User: The target is NrdH-redoxin from Verrucomicrobiota: MYQPEKVKLYVKPVCGWCRQAEHWLKSQGIEFETVDVMENPEAFEEMERISGQTLAPVIEVDGQVLADFGARELVVFWEGLGRGK
The starting antibody Fv is: VH: EVQLVQSGAEVKKPGASVKVSCKASGYNFTTYWIHWVRQAPGQGLEWIGGIYPIAGKTKYRQKFQGRVTMTADTSTSTVYMELSSLRSEDTAVYYCARRQVKRKSGGGYDIKEVWGQGTLVTVSS VL: DVQVTQSPSSLSASVGDRVTITCRSSQSLSGFYTSYRLSWYLHKPGKAPQLLIYEASTRASGVPDRFSGSGSGTDFTLTISSLQPEDFATYYCMQEYNHTLTFGQGTKVEIK

The predicted pose of the binder on its target:
Amino acid sequence: MYQPEKVKLYVKPVCGWCRQAEHWLKSQGIEFETVDVMENPEAFEEMERISGQTLAPVIEVDGQVLADFGARELVVFWEGLGRGK
Amino acid sequence: EVQLVQSGAEVKKPGASVKVSCKASGYNFTTYWIHWVRQAPGQGLEWIGGIYPIAGKTKYRQKFQGRVTMTADTSTSTVYMELSSLRSEDTAVYYCARRQVKRKSGGGYDIKEVWGQGTLVTVSS
Amino acid sequence: DVQVTQSPSSLSASVGDRVTITCRSSQSLSGFYTSYRLSWYLHKPGKAPQLLIYEASTRASGVPDRFSGSGSGTDFTLTISSLQPEDFATYYCMQEYNHTLTFGQGTKVEIK
């Protein structure tokens, strides 16, 4: 299991996929920062810039970005990070 | 280093299909949008569509909707663009391209783009 | 669909000239300025397009400072302050919104 140094999760209120991502990260013992982009305009701009989209969730793990995801894509993404090490 | 390497030139007859490949190396290709852009002789650049391989999500320019299909093969790090019902005006050089936003140390952002070398598709009777 | 129109279609210039190319979007992008995905490209026959400017005004890495971009809303400008021999090419603006790309028609900069 890839163990990251920095994990940032961009979320919106009332977001089912955001909660699934949080649940999975917690279940794996991964420390992460959560940012609500609806209450932080600078974070919304950051999410749009790194992902190219206005939709949450977006996750950045040690500089690698995943957008348009649910739990399945998140697992595949994490497995890909481990192969690069 | 990041590279996109495309398949070779194709000659096709009107009504046929062509499938152009774009092989990624030097990065995890599944989490970046790969876009396809073409230029016909004497014409400007034209966006065809794009694909986000990890999610299997595609977007196509309306003009190409119904004639274009983009797919990805994660095991070979390759995306494909297939254009059907070819016409003479589809003669063009076809490019794949990828954009990445990178954080700079000390703050700020940089954008990096990688383009494939181009694939000439000629449609002639 | 958003449409992007460049002006002029072509121009003739000499080395050392100041060149200005404009780009107009059919719709104002509704978003904050820093996420505004308006880019400028240089394109020469037989080569892939080269990114010059992104986010309307930010120069890409390795691009000479004679290239500058400006504008917001629907109107954008690329300026080359002193044209060099290698700058004779076709220039494109491109607007990106939620992974949909729209290129302008292009502006050919020719030797006078």
Where does it sit?

Model: It is modelled against the target's helix around Glu46 and Arg49, the following loop, and a patch including Leu66, Asp68 and Phe77. All structures and binding effects here are computed, with nothing made or measured. Numbering is sequential along each chain; binder residues are marked VH or VL, and unmarked ones are the target's.

User: What does VH tyrosine 109 to asparagine do?

Model: The tyrosine hydrogen-bonds to Glu46 and rests against Arg49. The predicted effect is strongly negative, so the start remains the working design. The mutant has no reliable placement, perhaps because asparagine is too small to cover that helix surface.

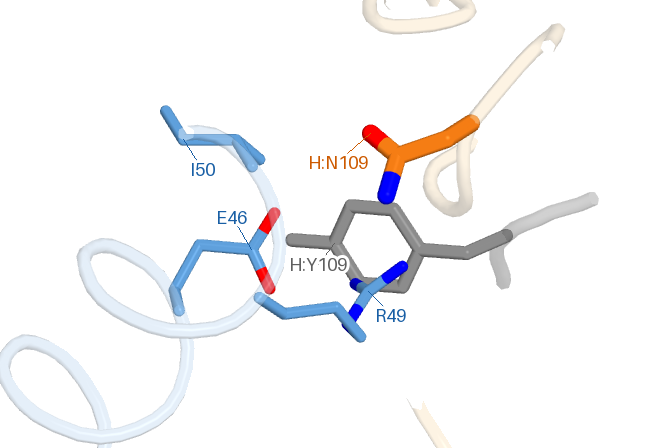
VH tyrosine 109 to asparagine, with the old side chain gray, the new one orange, and target Glu46, Arg49 and Ile50 blue. In every panel, a dashed line is a polar contact in that particular model; only those that persist from model to model count as bonds in the text.

User: And VL phenylalanine 32 to tyrosine with VL glutamate 96 to arginine?

Model: The phenylalanine lies against Phe44 and Glu45; the glutamate has no lasting contact. The modelled interface improves, and this becomes the working design. Neither new residue steadily touches the target, but VL Arg37 gains a salt bridge to Glu48 and VL His99 a hydrogen bond to Gln53. The benefit may be indirect and cannot be assigned to either replacement.

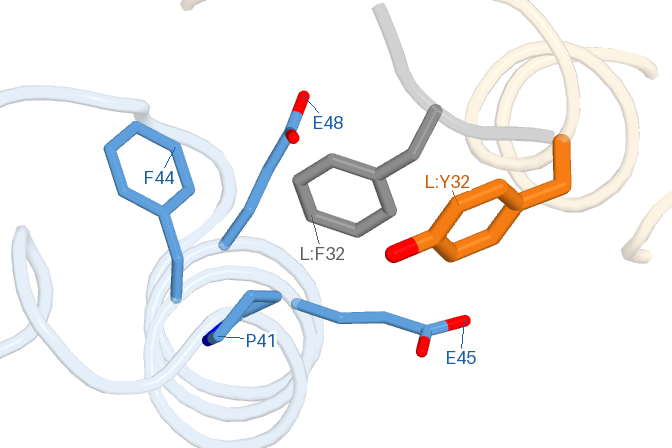
VL phenylalanine 32 to tyrosine, with target Pro41, Phe44, Glu45 and Glu48.

User: What about VL histidine 99 to leucine?

Model: The histidine hydrogen-bonds to the Ser51 backbone and Gln53, and sits against Gly52. The mutant comes out far behind in the prediction and is dropped. Its position is uncertain, plausibly because leucine's side chain cannot make those bonds.

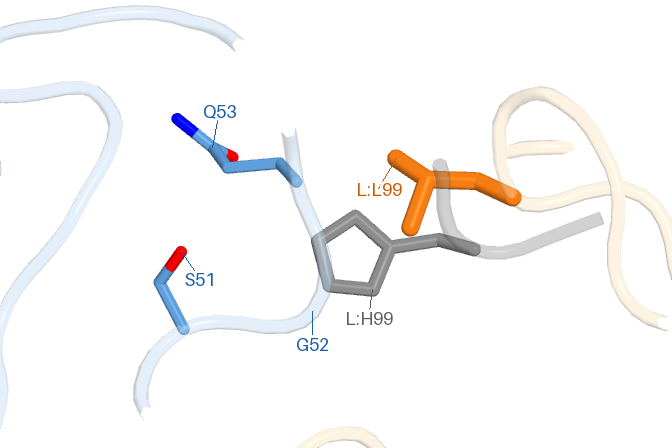
VL histidine 99 to leucine, overlaid on the earlier pose, with target Ser51, Gly52 and Gln53.

User: How does VH arginine 103 to tyrosine fare?

Model: The arginine forms salt bridges with Glu46 and Glu60 and hydrogen-bonds to Tyr10, though it lies near the like-charged Lys8. The replacement is predicted to destabilize the complex greatly and is discarded. No dependable arrangement emerges, probably because a neutral ring cannot pair with the acids as arginine does.

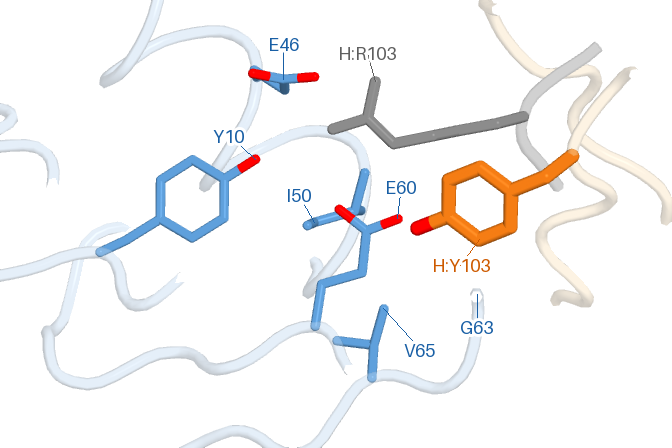
VH arginine 103 to tyrosine, near target Tyr10, Glu46 and Glu60.

User: What of VH tyrosine 32 to histidine with VL histidine 99 to leucine?

Model: The tyrosine only grazes Gln64, while the histidine holds the Ser51 to Gln53 stretch. The pair is predicted to be very harmful and is not kept. The mutant cannot be placed reliably, but VL Leu99 alone already does that, so little can be inferred about VH His32.

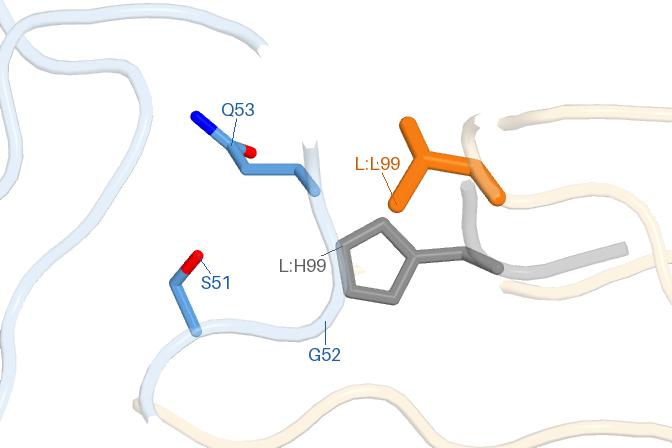
VL histidine 99 to leucine, beside target Ser51, Gly52 and Gln53.

User: And VH tyrosine 32 to threonine with VL tyrosine 97 to leucine?

Model: The first tyrosine brushes Gln64, the second Glu48 and Thr54. The modelled interface deteriorates, so both stay. Neither new residue keeps a steady contact, and VH Arg103 loses its packing against Glu60, although VL Tyr33 gains contact with Pro41. One or both original rings may help support the binding loops.

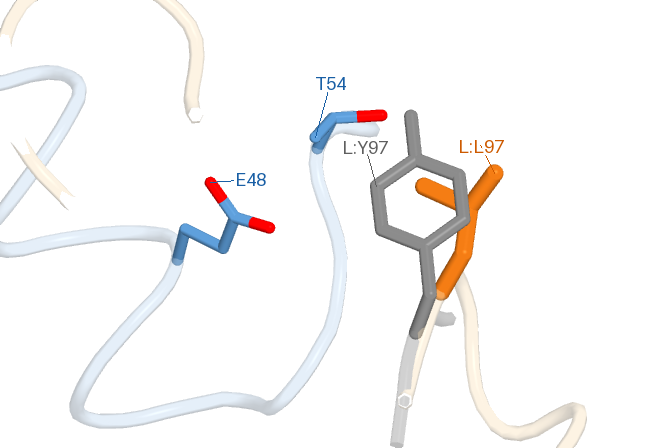
VL tyrosine 97 to leucine, with target Glu48 and Thr54.

User: What happens with VH tyrosine 52 to phenylalanine and VL glutamate 55 to tryptophan?

Model: The tyrosine lies over Ala67 and Asp68, hydrogen-bonding to the Ala67 backbone, and the glutamate forms a salt bridge with Arg49. The predicted effect is sharply negative, and neither is retained. No convincing pose remains. Losing the hydroxyl, losing the charge or adding tryptophan's bulk could each be responsible.

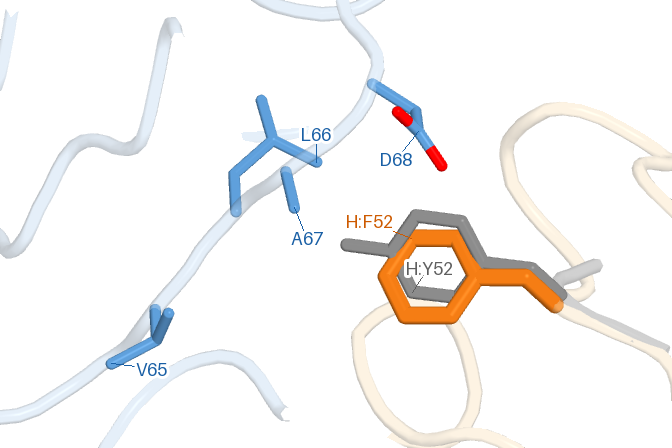
VH tyrosine 52 to phenylalanine, overlaid on the earlier pose, with target Leu66, Ala67 and Asp68.

User: How about VH lysine 57 to tyrosine with VL tyrosine 33 to arginine?

Model: The lysine makes a salt bridge with Asp68, and the tyrosine leans on Glu45. In the prediction this mutant comes out far behind, leaving the working design unchanged. Its placement is unresolved, possibly through loss of the charge pair, the ring contact or both.

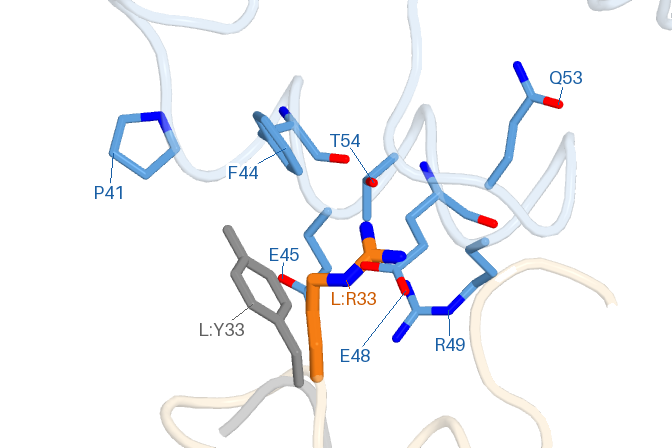
VL tyrosine 33 to arginine, overlaid on the earlier pose, near target Pro41, Phe44 and Glu45.

User: And VH alanine 55 to arginine with VL asparagine 98 to tyrosine?

Model: The alanine just reaches Asp68 and Glu73. The asparagine contacts Gln53 and hydrogen-bonds to the backbone and side chain of Thr54. Together the replacements are predicted to destabilize the complex severely, and are dropped. No trustworthy pose appears; tyrosine may disrupt the Thr54 bonds, or either larger residue may crowd the interface.

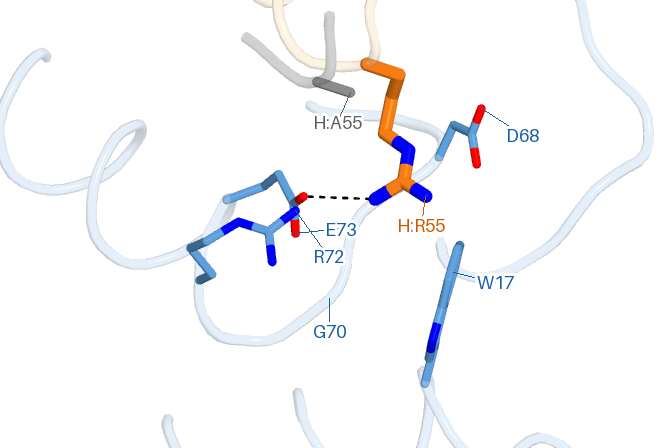
VH alanine 55 to arginine, near target Asp68, Arg72 and Glu73.

User: What does VH tyrosine 109 to phenylalanine do?

Model: Here the tyrosine hydrogen-bonds to Glu46 and lies against Arg49 and Ile50. The predicted effect is positive, making this the working design. Phenylalanine packs against all of them, though VL His99 loses its Gln53 bond. Given the asparagine result, the ring seems to matter more than a polar group, since even charged target residues offer nonpolar stems to pack against.

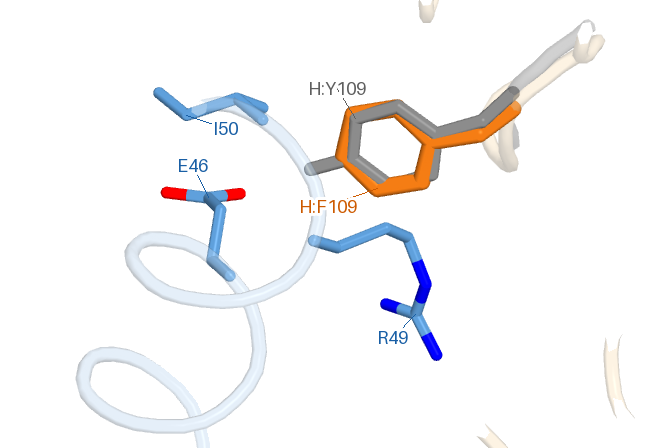
VH tyrosine 109 to phenylalanine, with target Glu46, Arg49 and Ile50.

User: What about VH alanine 55 to serine with VL tyrosine 36 to isoleucine?

Model: The alanine skims Asp68 and Glu73; the tyrosine has no persistent contact. The pair is predicted to be helpful, and both join the working design. Serine grazes Arg72 and Glu73, isoleucine makes no steady contact, and VH Arg103 shifts its packing from Glu60 to Glu46. These contacts do not clearly explain the gain or single out either replacement.

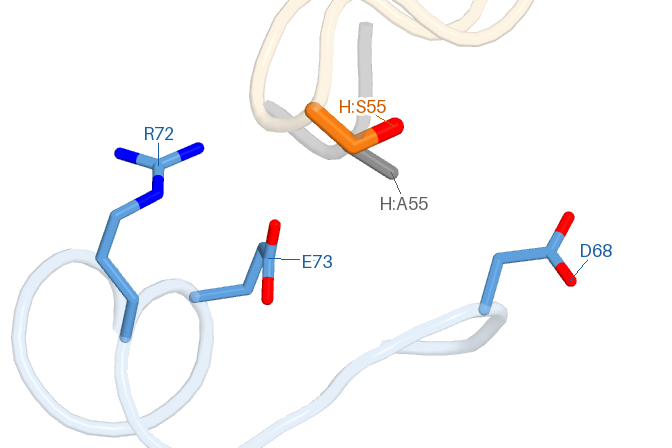
VH alanine 55 to serine, with target Asp68, Arg72 and Glu73.

User: And VH glutamine 100 to glutamate with VL asparagine 98 to aspartate?

Model: The glutamine has no steady partner, while the asparagine touches Gln53 and bonds to Thr54. The predicted effect is about neutral, so the working design stands. Glutamate also finds no partner, aspartate preserves the Thr54 bonds, and VL His99 gains a backbone bond to Gly52. Aspartate's similar shape probably lets it stand in.

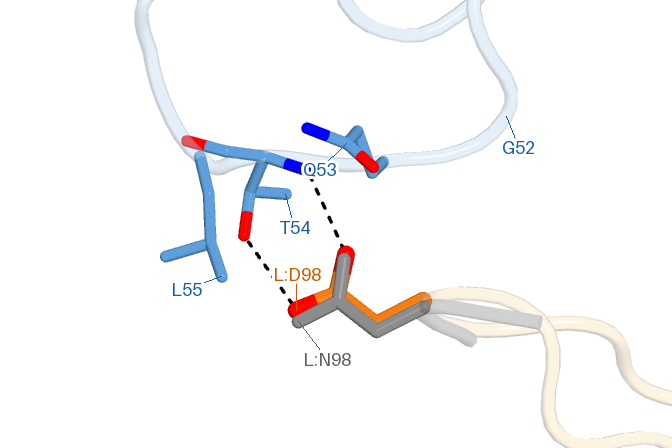
VL asparagine 98 to aspartate, near target Gly52, Gln53 and Thr54.

User: How does VL histidine 99 to leucine fare in this working design?

Model: In this model the histidine touches Gly52 and bonds to the Ser51 backbone and, once more, Gln53. The mutant comes out behind in the prediction and is set aside. Leucine rests against Gly52 and Gln53 and makes a backbone bond to Gly52, while contacts shift elsewhere. That apparently fails to make up for histidine's hydrogen bonds.

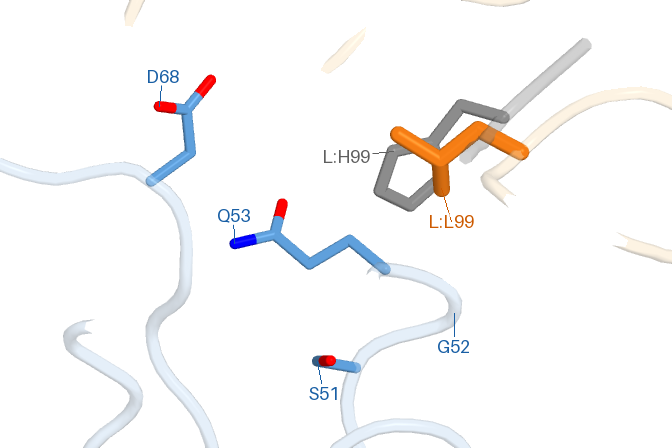
VL histidine 99 to leucine, with target Ser51, Gly52, Gln53 and Asp68.

User: And VL histidine 99 to asparagine?

Model: Starting from the same histidine contacts, the mutant comes out roughly level in the prediction, and histidine stays. Asparagine keeps the Ser51 backbone bond and Gly52 contact, adds a backbone bond to Gly52, and lacks the Gln53 bond. The contrast with leucine suggests that bonding to Ser51 matters most.

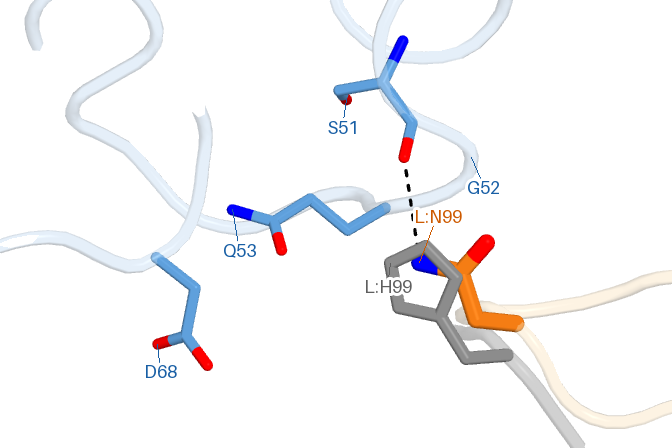
VL histidine 99 to asparagine, with target Ser51, Gly52, Gln53 and Asp68.

User: What of VH tyrosine 32 to lysine with VH arginine 103 to asparagine?

Model: The tyrosine brushes Gln64; the arginine engages Tyr10, Glu46 and Glu60. The modelled interface deteriorates greatly, and neither replacement is kept. Lysine has no steady contact, asparagine scarcely reaches Glu60, VL His99 loses its Ser51 bond, and VL Tyr33 leaves Glu42. The missing salt bridges are a likely cause, though the lysine may contribute.

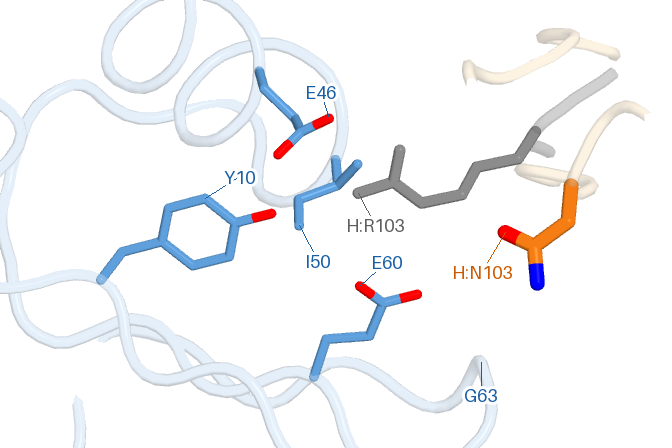
VH arginine 103 to asparagine, near target Tyr10, Glu46 and Glu60.

User: Which design is best overall?

Model: The predictions favor this one: VH: EVQLVQSGAEVKKPGASVKVSCKASGYNFTTYWIHWVRQAPGQGLEWIGGIYPISGKTKYRQKFQGRVTMTADTSTSTVYMELSSLRSEDTAVYYCARRQVKRKSGGGFDIKEVWGQGTLVTVSS VL: DVQVTQSPSSLSASVGDRVTITCRSSQSLSGYYTSIRLSWYLHKPGKAPQLLIYEASTRASGVPDRFSGSGSGTDFTLTISSLQPEDFATYYCMQRYNHTLTFGQGTKVEIK
It carries VH Ser55 and VH Phe109, plus VL Tyr32, VL Ile36 and VL Arg96. It comes out far ahead of the start, with a confidently modelled interface.

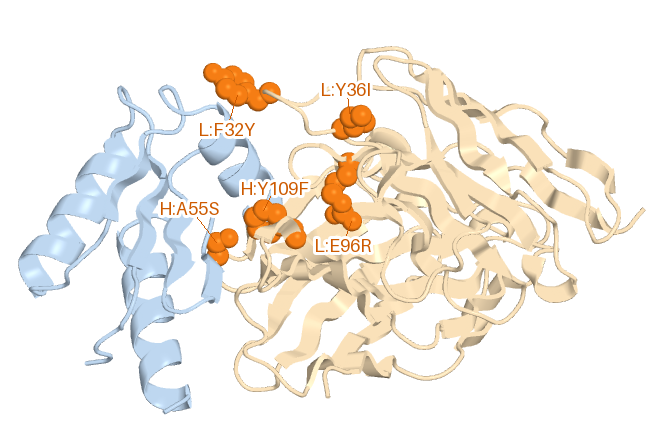
The whole final complex, with the target pale blue, the binder pale orange, and side chains differing from the start as orange spheres.

User: What does this target want from a binder?

Model: Around the helix, the predictions favor a long, positive side chain at VH 103 reaching Glu46 and Glu60, and an aromatic ring at VH 109, preferably phenylalanine. At the loop they favor hydrogen bonding: histidine or asparagine at VL 99, and asparagine or perhaps aspartate at VL 98.

The final model also pairs VL Arg37 with Glu48, VL Glu55 with Arg49, and VH Lys57 with Asp68. VH Tyr52 bonds to the Ala67 backbone, VH Ile54 covers the nonpolar Leu66, Val76 and Phe77, and VL residues 32 to 35 line the Pro41 to Glu45 stretch. No mutant isolates these contributions.

The predictions argue against leucine at VL 99, asparagine at VH 109, and removing the charge at VH 103. Less directly, they discourage swapping polar contacts for bulky rings.